# Fitting a minibinder to the RCK C-terminal domain of GSU1016

The binder covers a surface of β-strands and adjoining loops, where hydrophobic side chains and exposed backbone lie among charged residues. This surface belongs to the RCK C-terminal domain of GSU1016, an uncharacterized transporter from Geobacter sulfurreducens. All structures and binding outcomes here are computed predictions, not measurements.

Target sequence: GKRLRLAGTASEALRSMTVRIAWPGAGRHTVAELARHEKWDVIFGRIRRGDSYLLTGPQVRFQPGDLVTAVGTETELRRVAAFLGE

Starting minibinder, 72 residues: GLTEEEIERGVKALFRIYKELMARDPETGKPIEVEVDEEQFREMVLGKPRLLSMVKDKTPEEVEELIEELLQ

Modelled complex:
């Protein structure tokens, strides 16, 4: 994913990151359930799935191959990418 | 912890960011419909006090600058 802004300290700056969903089990739970269980302090944005976009919401589930935009600190974004992506 | 006023300011700032991350199809430039209102969004971020704290004191202009950085 593209890392647009990594300047400054990780603890003091919000960053955005696009994560390609690679975890085969990503669809077993809603995004909200995963974020609560893993305690991810991030906001998910739009999802590119195939040739279209989806909106992240409480009942949305990821699928392998999705490209999702997330906002958070670098530390939190790395946790999300490690769990969900490549 | 955060006061109710700080939470409200943070929620408004984060909601503005959330709408921009979800609001546009980048290929057409047109809005994608947003089904989450600010009240639902508040419930989604109340458990994220670090994110709220990072934006609660930003002016509207600073929020717009941050959005521009995040979308690049």

At the start, binder helix 1 lies against target Ile43, Gly45, Arg46 and Thr56, and the long loop after it reaches target Arg48 and Tyr53. Binder Lys48 and helix 3 cover the target loops around Asp41 and Leu14, while helix 4 extends to target Ser16.

Each design is made from, and compared with, the best one so far, called the template.

## Helix 3 and the contacts around it

Q: What happens with Y18N/K48N/M54N/L70F, spread across the binding face?

A: The design ranks far lower, and the prediction cannot place it reliably. Binder Tyr18 and Lys48 normally hydrogen-bond to the backbone of target Thr56 and Trp40, while Met54 covers target Leu14 and Leu70 meets target Arg15. Asparagine may be too short and polar to substitute, but no edit is isolated.

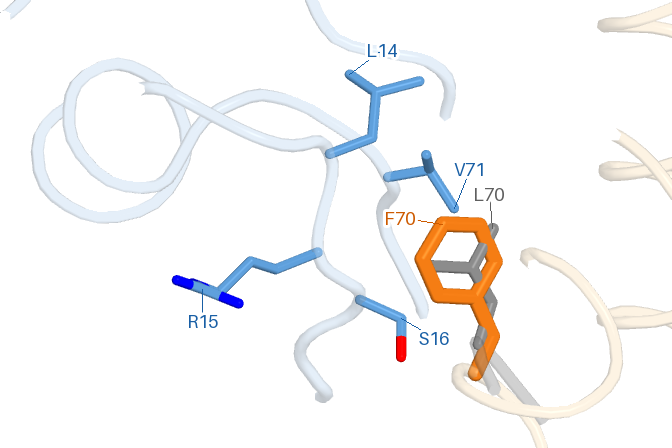
L70F beside target Leu14, Arg15, Ser16 and Val71, with the old side chain gray, the new one orange and target residues blue. Only one of the repeated predictions is pictured each time, with dashes for its possible hydrogen bonds; the text goes by what most predictions agree on, which may be fewer bonds.

Q: How does L21E/M54Y, in helices 1 and 3, fare?

A: It underperforms in silico. Binder Glu21 keeps the backbone hydrogen bond to target Arg46, which needs no particular side chain. Binder Tyr54 still touches target Ala13 and Leu14 but loses Glu12 and Thr73, perhaps because a rigid ring follows this surface less well than flexible methionine.

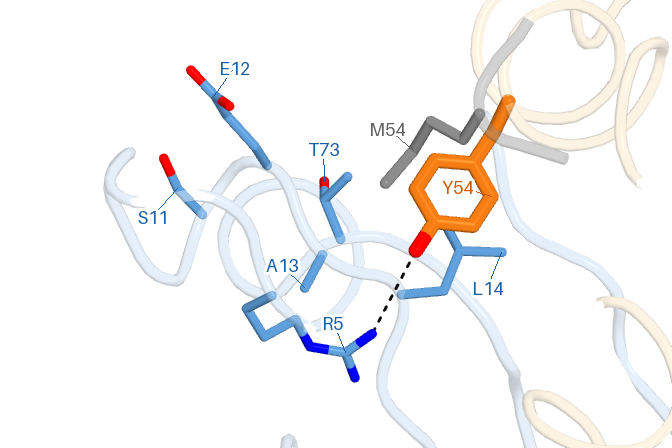
M54Y with target Glu12, Ala13, Leu14 and Thr73.

Q: What do the rings of K48H/L51F do around the start of helix 3?

A: They are predicted to be very damaging. The binder shifts, and its His48 bonds to the backbone of target Val42 instead of Trp40. Binder Phe51 keeps target Ile43 but trades Asp41 and Val42 for Leu14, suggesting a poorer fit to the Asp41 loop.

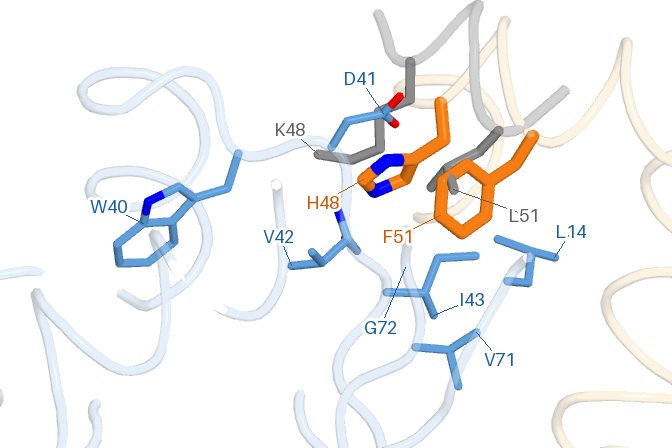
L51F/K48H with target Leu14 and Trp40 through Ile43.

Q: Where does M22H/E33M/M54E/Q72D rank?

A: It ranks lower. Binder His22 adds target Arg46 and Leu55 to its Gly45 contact, and binder positions 33 and 72 have no steady partner. Binder Glu54 sits near target Glu12, so repulsion between like charges is a plausible cost.

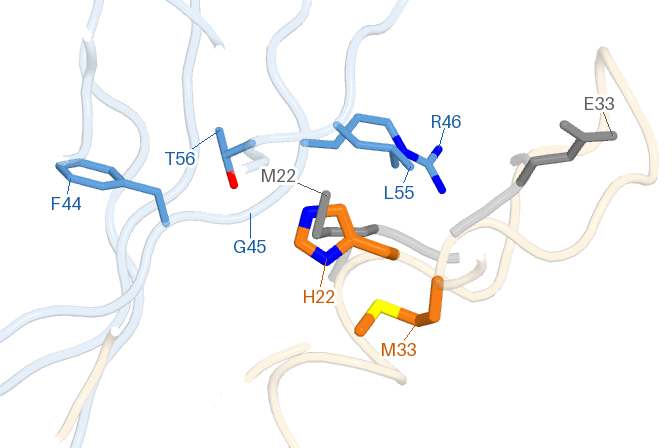
M22H/E33M with target Gly45, Arg46 and Leu55.

Q: What comes of the hydrophobic pair K48I/L51W?

A: The design comes out far behind in the prediction. In a shifted pose, binder Ile48 leaves target Trp40 and Val42 for Ala32 and Pro58; its side chain cannot donate lysine's hydrogen bond. Binder Trp51 bonds to the backbone of target Val42 and touches Ile43, but loses Asp41.

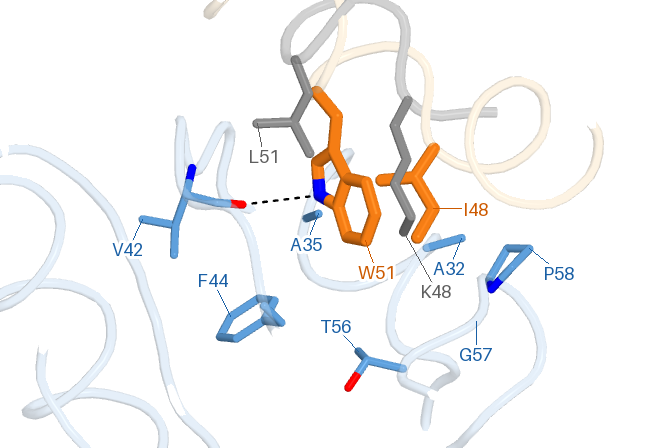
L51W/K48I with target Ala32, Val42 and Pro58, the old binder laid onto the new pose.

## The end of helix 1 and the long loop

Q: Does R24V, early in the long loop, change anything?

A: It is predicted to be tolerated, ranking about level, and the template stays. Binder residue 24 only grazes target Arg46 either way, so its charge seems to matter little.

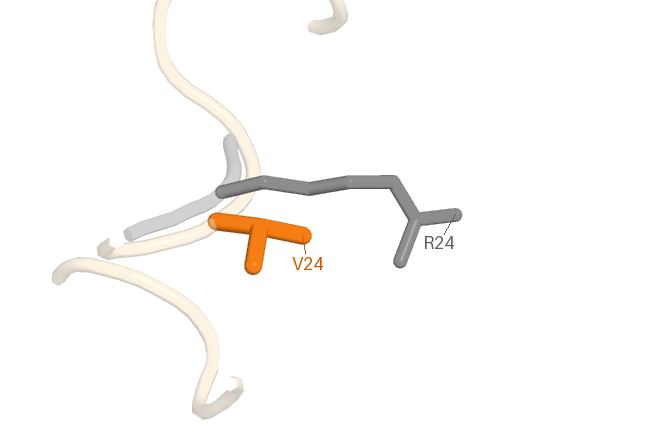
R24V, with no target residue close enough to be drawn.

Q: What about A23G/V34L, at the end of helix 1 and in the loop?

A: This design outperforms the template in silico and replaces it. Neither new residue touches the target steadily. Nearby, the backbone hydrogen bond to target Arg46 passes from binder Leu21 to Met22, and Leu21 settles against target Gly45. Flexible glycine may let the helix end adjust, though either edit could be responsible.

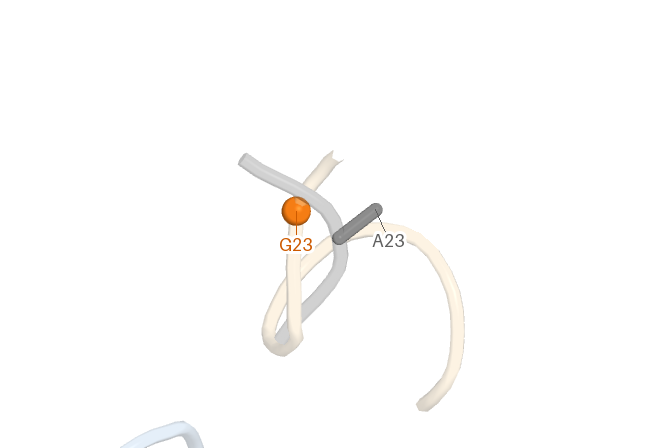
A23G, with no target residue near enough to show.

Q: How does L21D/V36P compare?

A: It is predicted to bind worse. Binder Leu21 rests on target Gly45 and Val71, whereas Asp21 merely brushes target Ser16 and Arg46. The pose shifts, and binder residue 36 moves from target Pro58 to Leu55. A short carboxylate probably suits leucine's nonpolar patch poorly.

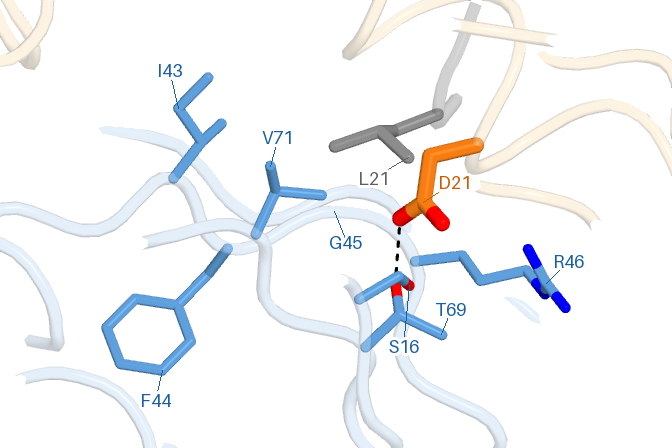
L21D with target Ser16, Gly45, Arg46 and Val71.

Q: What is the effect of K12R/L34V/V36P/Q40E?

A: The combination underperforms in silico. Binder Val34 meets target Leu55 and binder Glu40 meets target Pro58, while Arg12 and Pro36 of the binder lack steady contacts. Elsewhere, binder Met22 loses target Thr56 and binder Leu51 loses target Ile43, which may outweigh the gains.

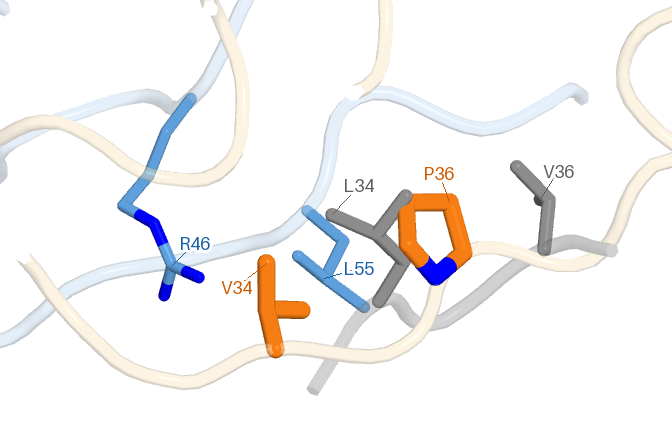
L34V/V36P with target Arg46 and Leu55, the old binder laid onto the new pose.

## Helices 1 to 3 around target Ile43

Q: How does V36P/L46R, in the loop and helix 2, turn out?

A: It comes out behind in the prediction. Binder Pro36 gives up target Pro58, and binder Arg46, like the leucine before it, has no steady partner. As the pose shifts, binder Tyr18 loses its bond to target Thr56 and binder Leu21 leaves target Gly45 and Val71, so the cost may be indirect.

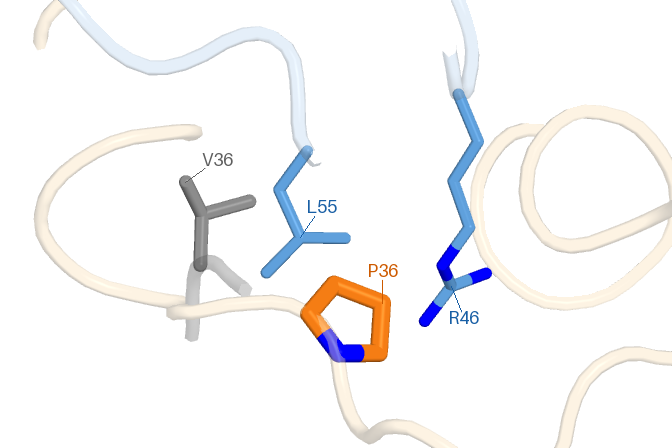
V36P with target Arg46 and Leu55, the old binder laid onto the new pose.

Q: What does a longer side chain, V55M, do in helix 3?

A: It ranks about the same and is not kept. Despite its reach, binder Met55 only skims target Leu14, as valine does.

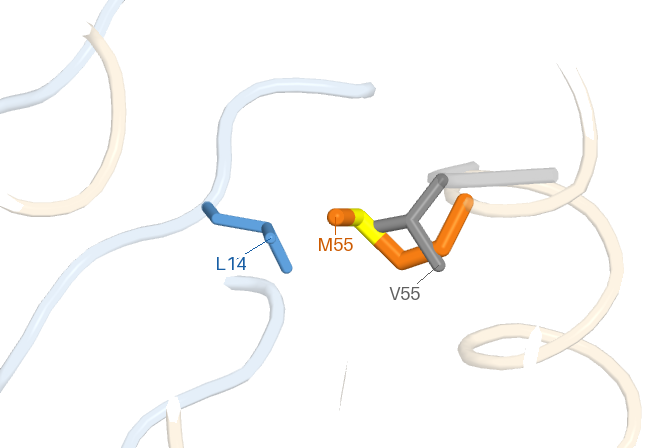
V55M beside target Leu14.

Q: Where does L14W/E33K/R50N/L51V land?

A: It ranks lower. Binder Trp14 spreads from target Ile43 onto Leu14 and Val71, and binder Asn50 hydrogen-bonds to target Asp41. Binder Val51 keeps leucine's partners, and Lys33 has none. However, the pose shifts and binder Leu21 loses target Gly45 and Val71, so the new contacts may come at the expense of better ones.

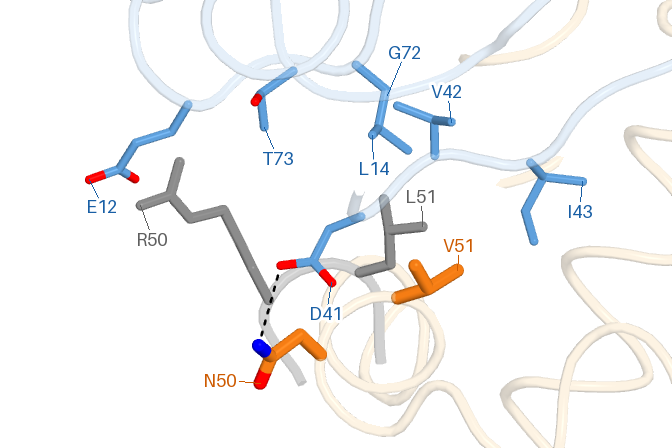
L51V/R50N with target Asp41, Val42 and Ile43.

Q: What happens with L21F alone, in helix 1?

A: The edit is predicted to be advantageous and enters the template. Binder Phe21 keeps target Val71, trades Gly45 for Ser16 and Thr69, and bonds through its backbone to target Arg46. The broad ring plausibly covers these strands more fully than leucine does in this pose.

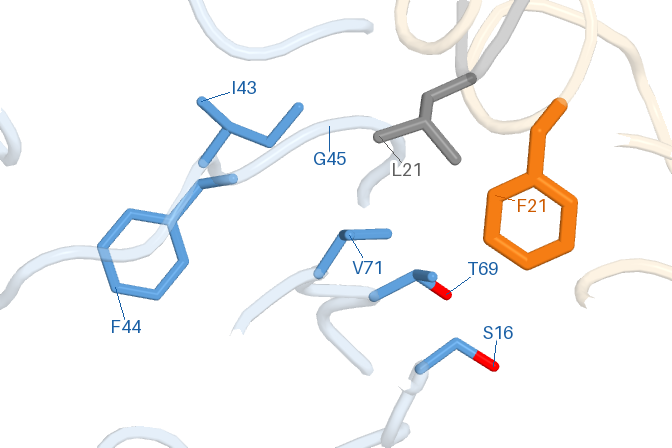
L21F with target Ser16, Thr69 and Val71.

Q: How does E20S/L51Y fare?

A: It is predicted to bind far worse. Binder position 20 has no steady contact either way. Binder Tyr51 leaves target Val42, reaches Leu14 and Gly72, and bonds to the backbone of target Asp41 and Thr73. Meanwhile binder Lys48 loses its bond to target Trp40, and binder Ile32 loses target Arg46 and Leu54. These exchanges do not readily explain so large a drop.

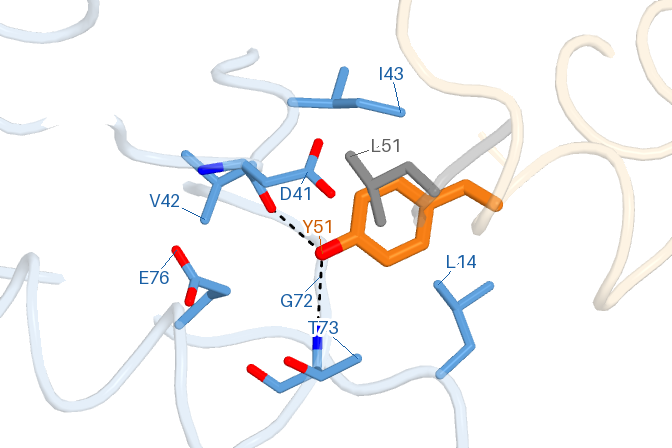
L51Y with target Leu14, Asp41, Gly72 and Thr73.

## The target's Arg46 strand and Thr73 loop

Q: What does R24V/L46R do?

A: The pair is predicted to be damaging. Binder Val24 gains a backbone bond to target Arg46, but binder Phe21 loses target Thr69. The binder's own Arg46 has no steady contact. Since R24V alone is neutral on an earlier template, L46R is the likelier cause.

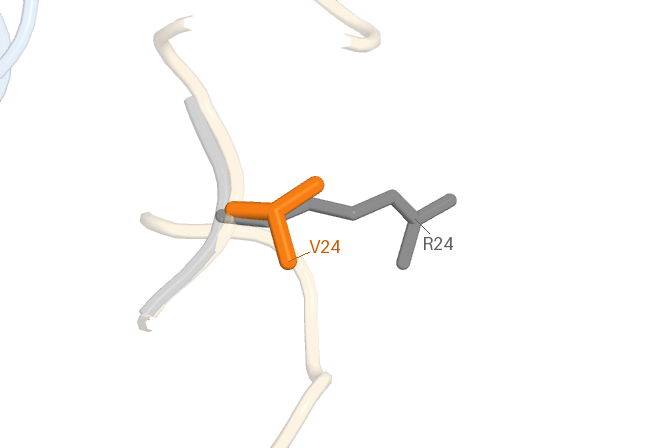
R24V, with no target residue within drawing distance.

Q: What follows from the polar edits M22Q/R24D/P26E/V36S?

A: The design underperforms in silico. Binder Gln22 hydrogen-bonds to target Phe44 and Thr56 but gives up methionine's contacts with target Ile43, Thr69 and Val71. Binder Glu26 loses proline's fit against target Arg46 and Tyr53, and binder Asp24 and Ser36 make little or no contact. The new bonds apparently do not repay the lost packing.

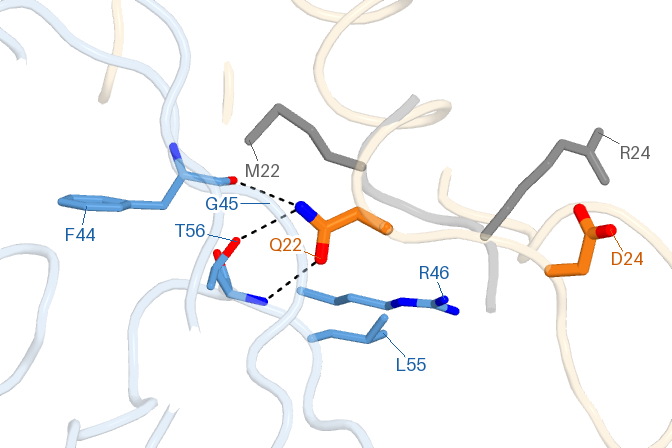
M22Q/R24D with target Phe44, Gly45, Arg46 and Thr56, the old binder laid onto the new pose.

Q: How does M22Y/P26D/I32Y/P49K compare?

A: It ranks far lower. Binder Tyr22 leaves methionine's patch for target Leu55 and a backbone bond to Arg46. Binder Asp26 and Tyr32 largely release target Arg46 and Tyr53, while binder position 49 stays peripheral. Loosening helix and loop together may explain the size of the loss.

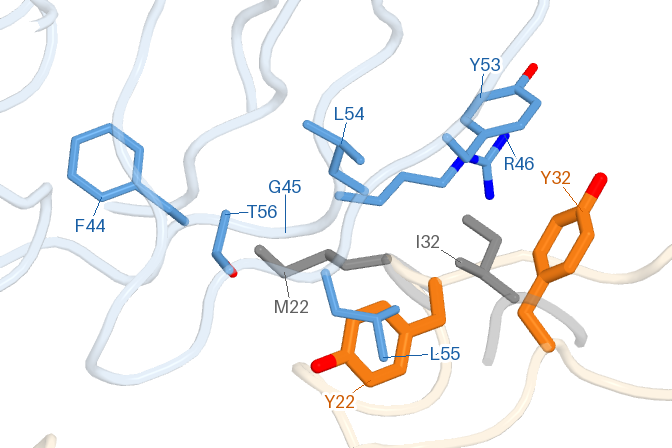
M22Y/I32Y with target Gly45, Arg46, Tyr53 and Leu55.

Q: What comes of F21L/R24V/V36P/L51Y?

A: It comes out ahead in the prediction and becomes the template. The pose shifts: binder Leu21 gives up the ring's packing, but it and Val24 bond through their backbones to target Arg46, and binder Pro36 rests on target Leu55. Binder Tyr51 again bonds to the backbone of target Asp41 and Thr73, now also touching Ile43. R24V, V36P and L51Y all occur in lower-ranked designs, so their value seems to depend on the combination.

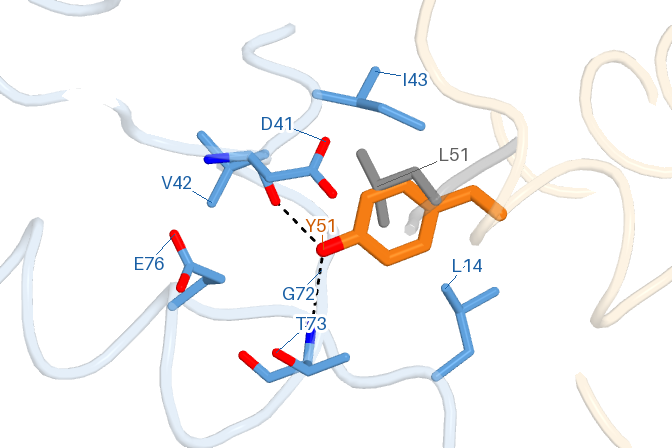
L51Y with target Leu14, Asp41, Ile43, Gly72 and Thr73.

Q: What happens with M22A/L34N/Y51K/E69M?

A: The design is predicted to bind far worse, with no dependable placement on the target. It removes binder Met22 from target Gly45 and Thr69, binder Leu34 from target Tyr53 through Leu55, and the binder's Tyr51 ring from target Leu14 and Ile43. Binder Glu69 has no steady contact to lose. Lost nonpolar packing is the likely cause, though the edits cannot be separated.

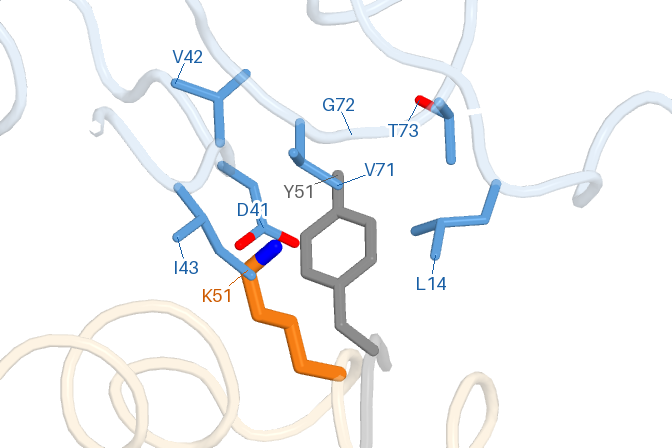
Y51K with target Leu14, Asp41, Ile43 and Thr73, the variant laid onto the earlier design's pose.

## The whole interface

The best design carries A23G/R24V/V34L/V36P/L51Y, with binder Leu21 restored. It ranks far higher than the starting design, and its interface is predicted with confidence.

Final sequence: GLTEEEIERGVKALFRIYKELMGVDPETGKPIELEPDEEQFREMVLGKPRYLSMVKDKTPEEVEELIEELLQ

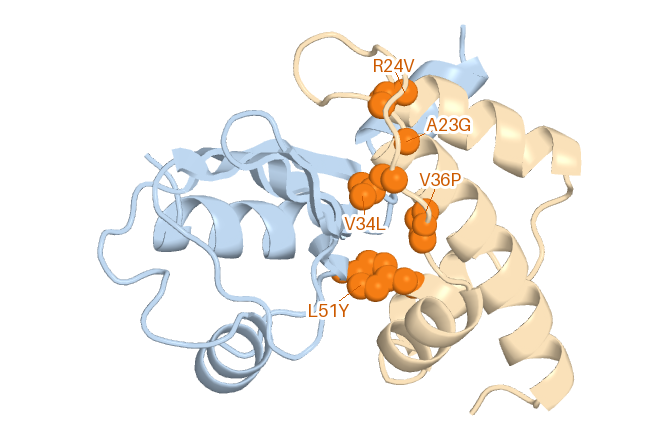
The final complex, with the target pale blue, the binder pale orange and side chains that differ from the start as orange spheres.

On helix 1, the predictions favor nonpolar or aromatic side chains at binder Leu14, Tyr18 and Met22, covering target Ile43, Gly45 and Thr69. Binder position 21 suits leucine or phenylalanine, depending on context, and its backbone bonds to target Arg46.

In the long loop, they favor hydrophobic binder Pro26, Ile32, Leu34 and, in the final combination, Pro36 around target Arg46, Tyr53 and Leu55. Acidic binder Asp25 and Glu27 pair with target Arg48, and Glu27 also with target Arg20.

Around helix 3, the favored design sets basic binder Lys48 and Arg50 against target Asp41, and binder Met54 and Leu70 against target Leu14. Binder Tyr51 offers both a ring and hydrogen bonding between target Asp41 and Thr73, but is favored only alongside F21L/R24V/V36P.

The predictions disfavor designs with acids at binder positions 21, 26 or 54, arginine at binder position 46, or replacements for binder Met22, Lys48 or Met54. These warnings all come from combined edits, so they are tendencies. Overall, the predictions favor keeping the target's hydrophobic patches covered, with complementary charges around them.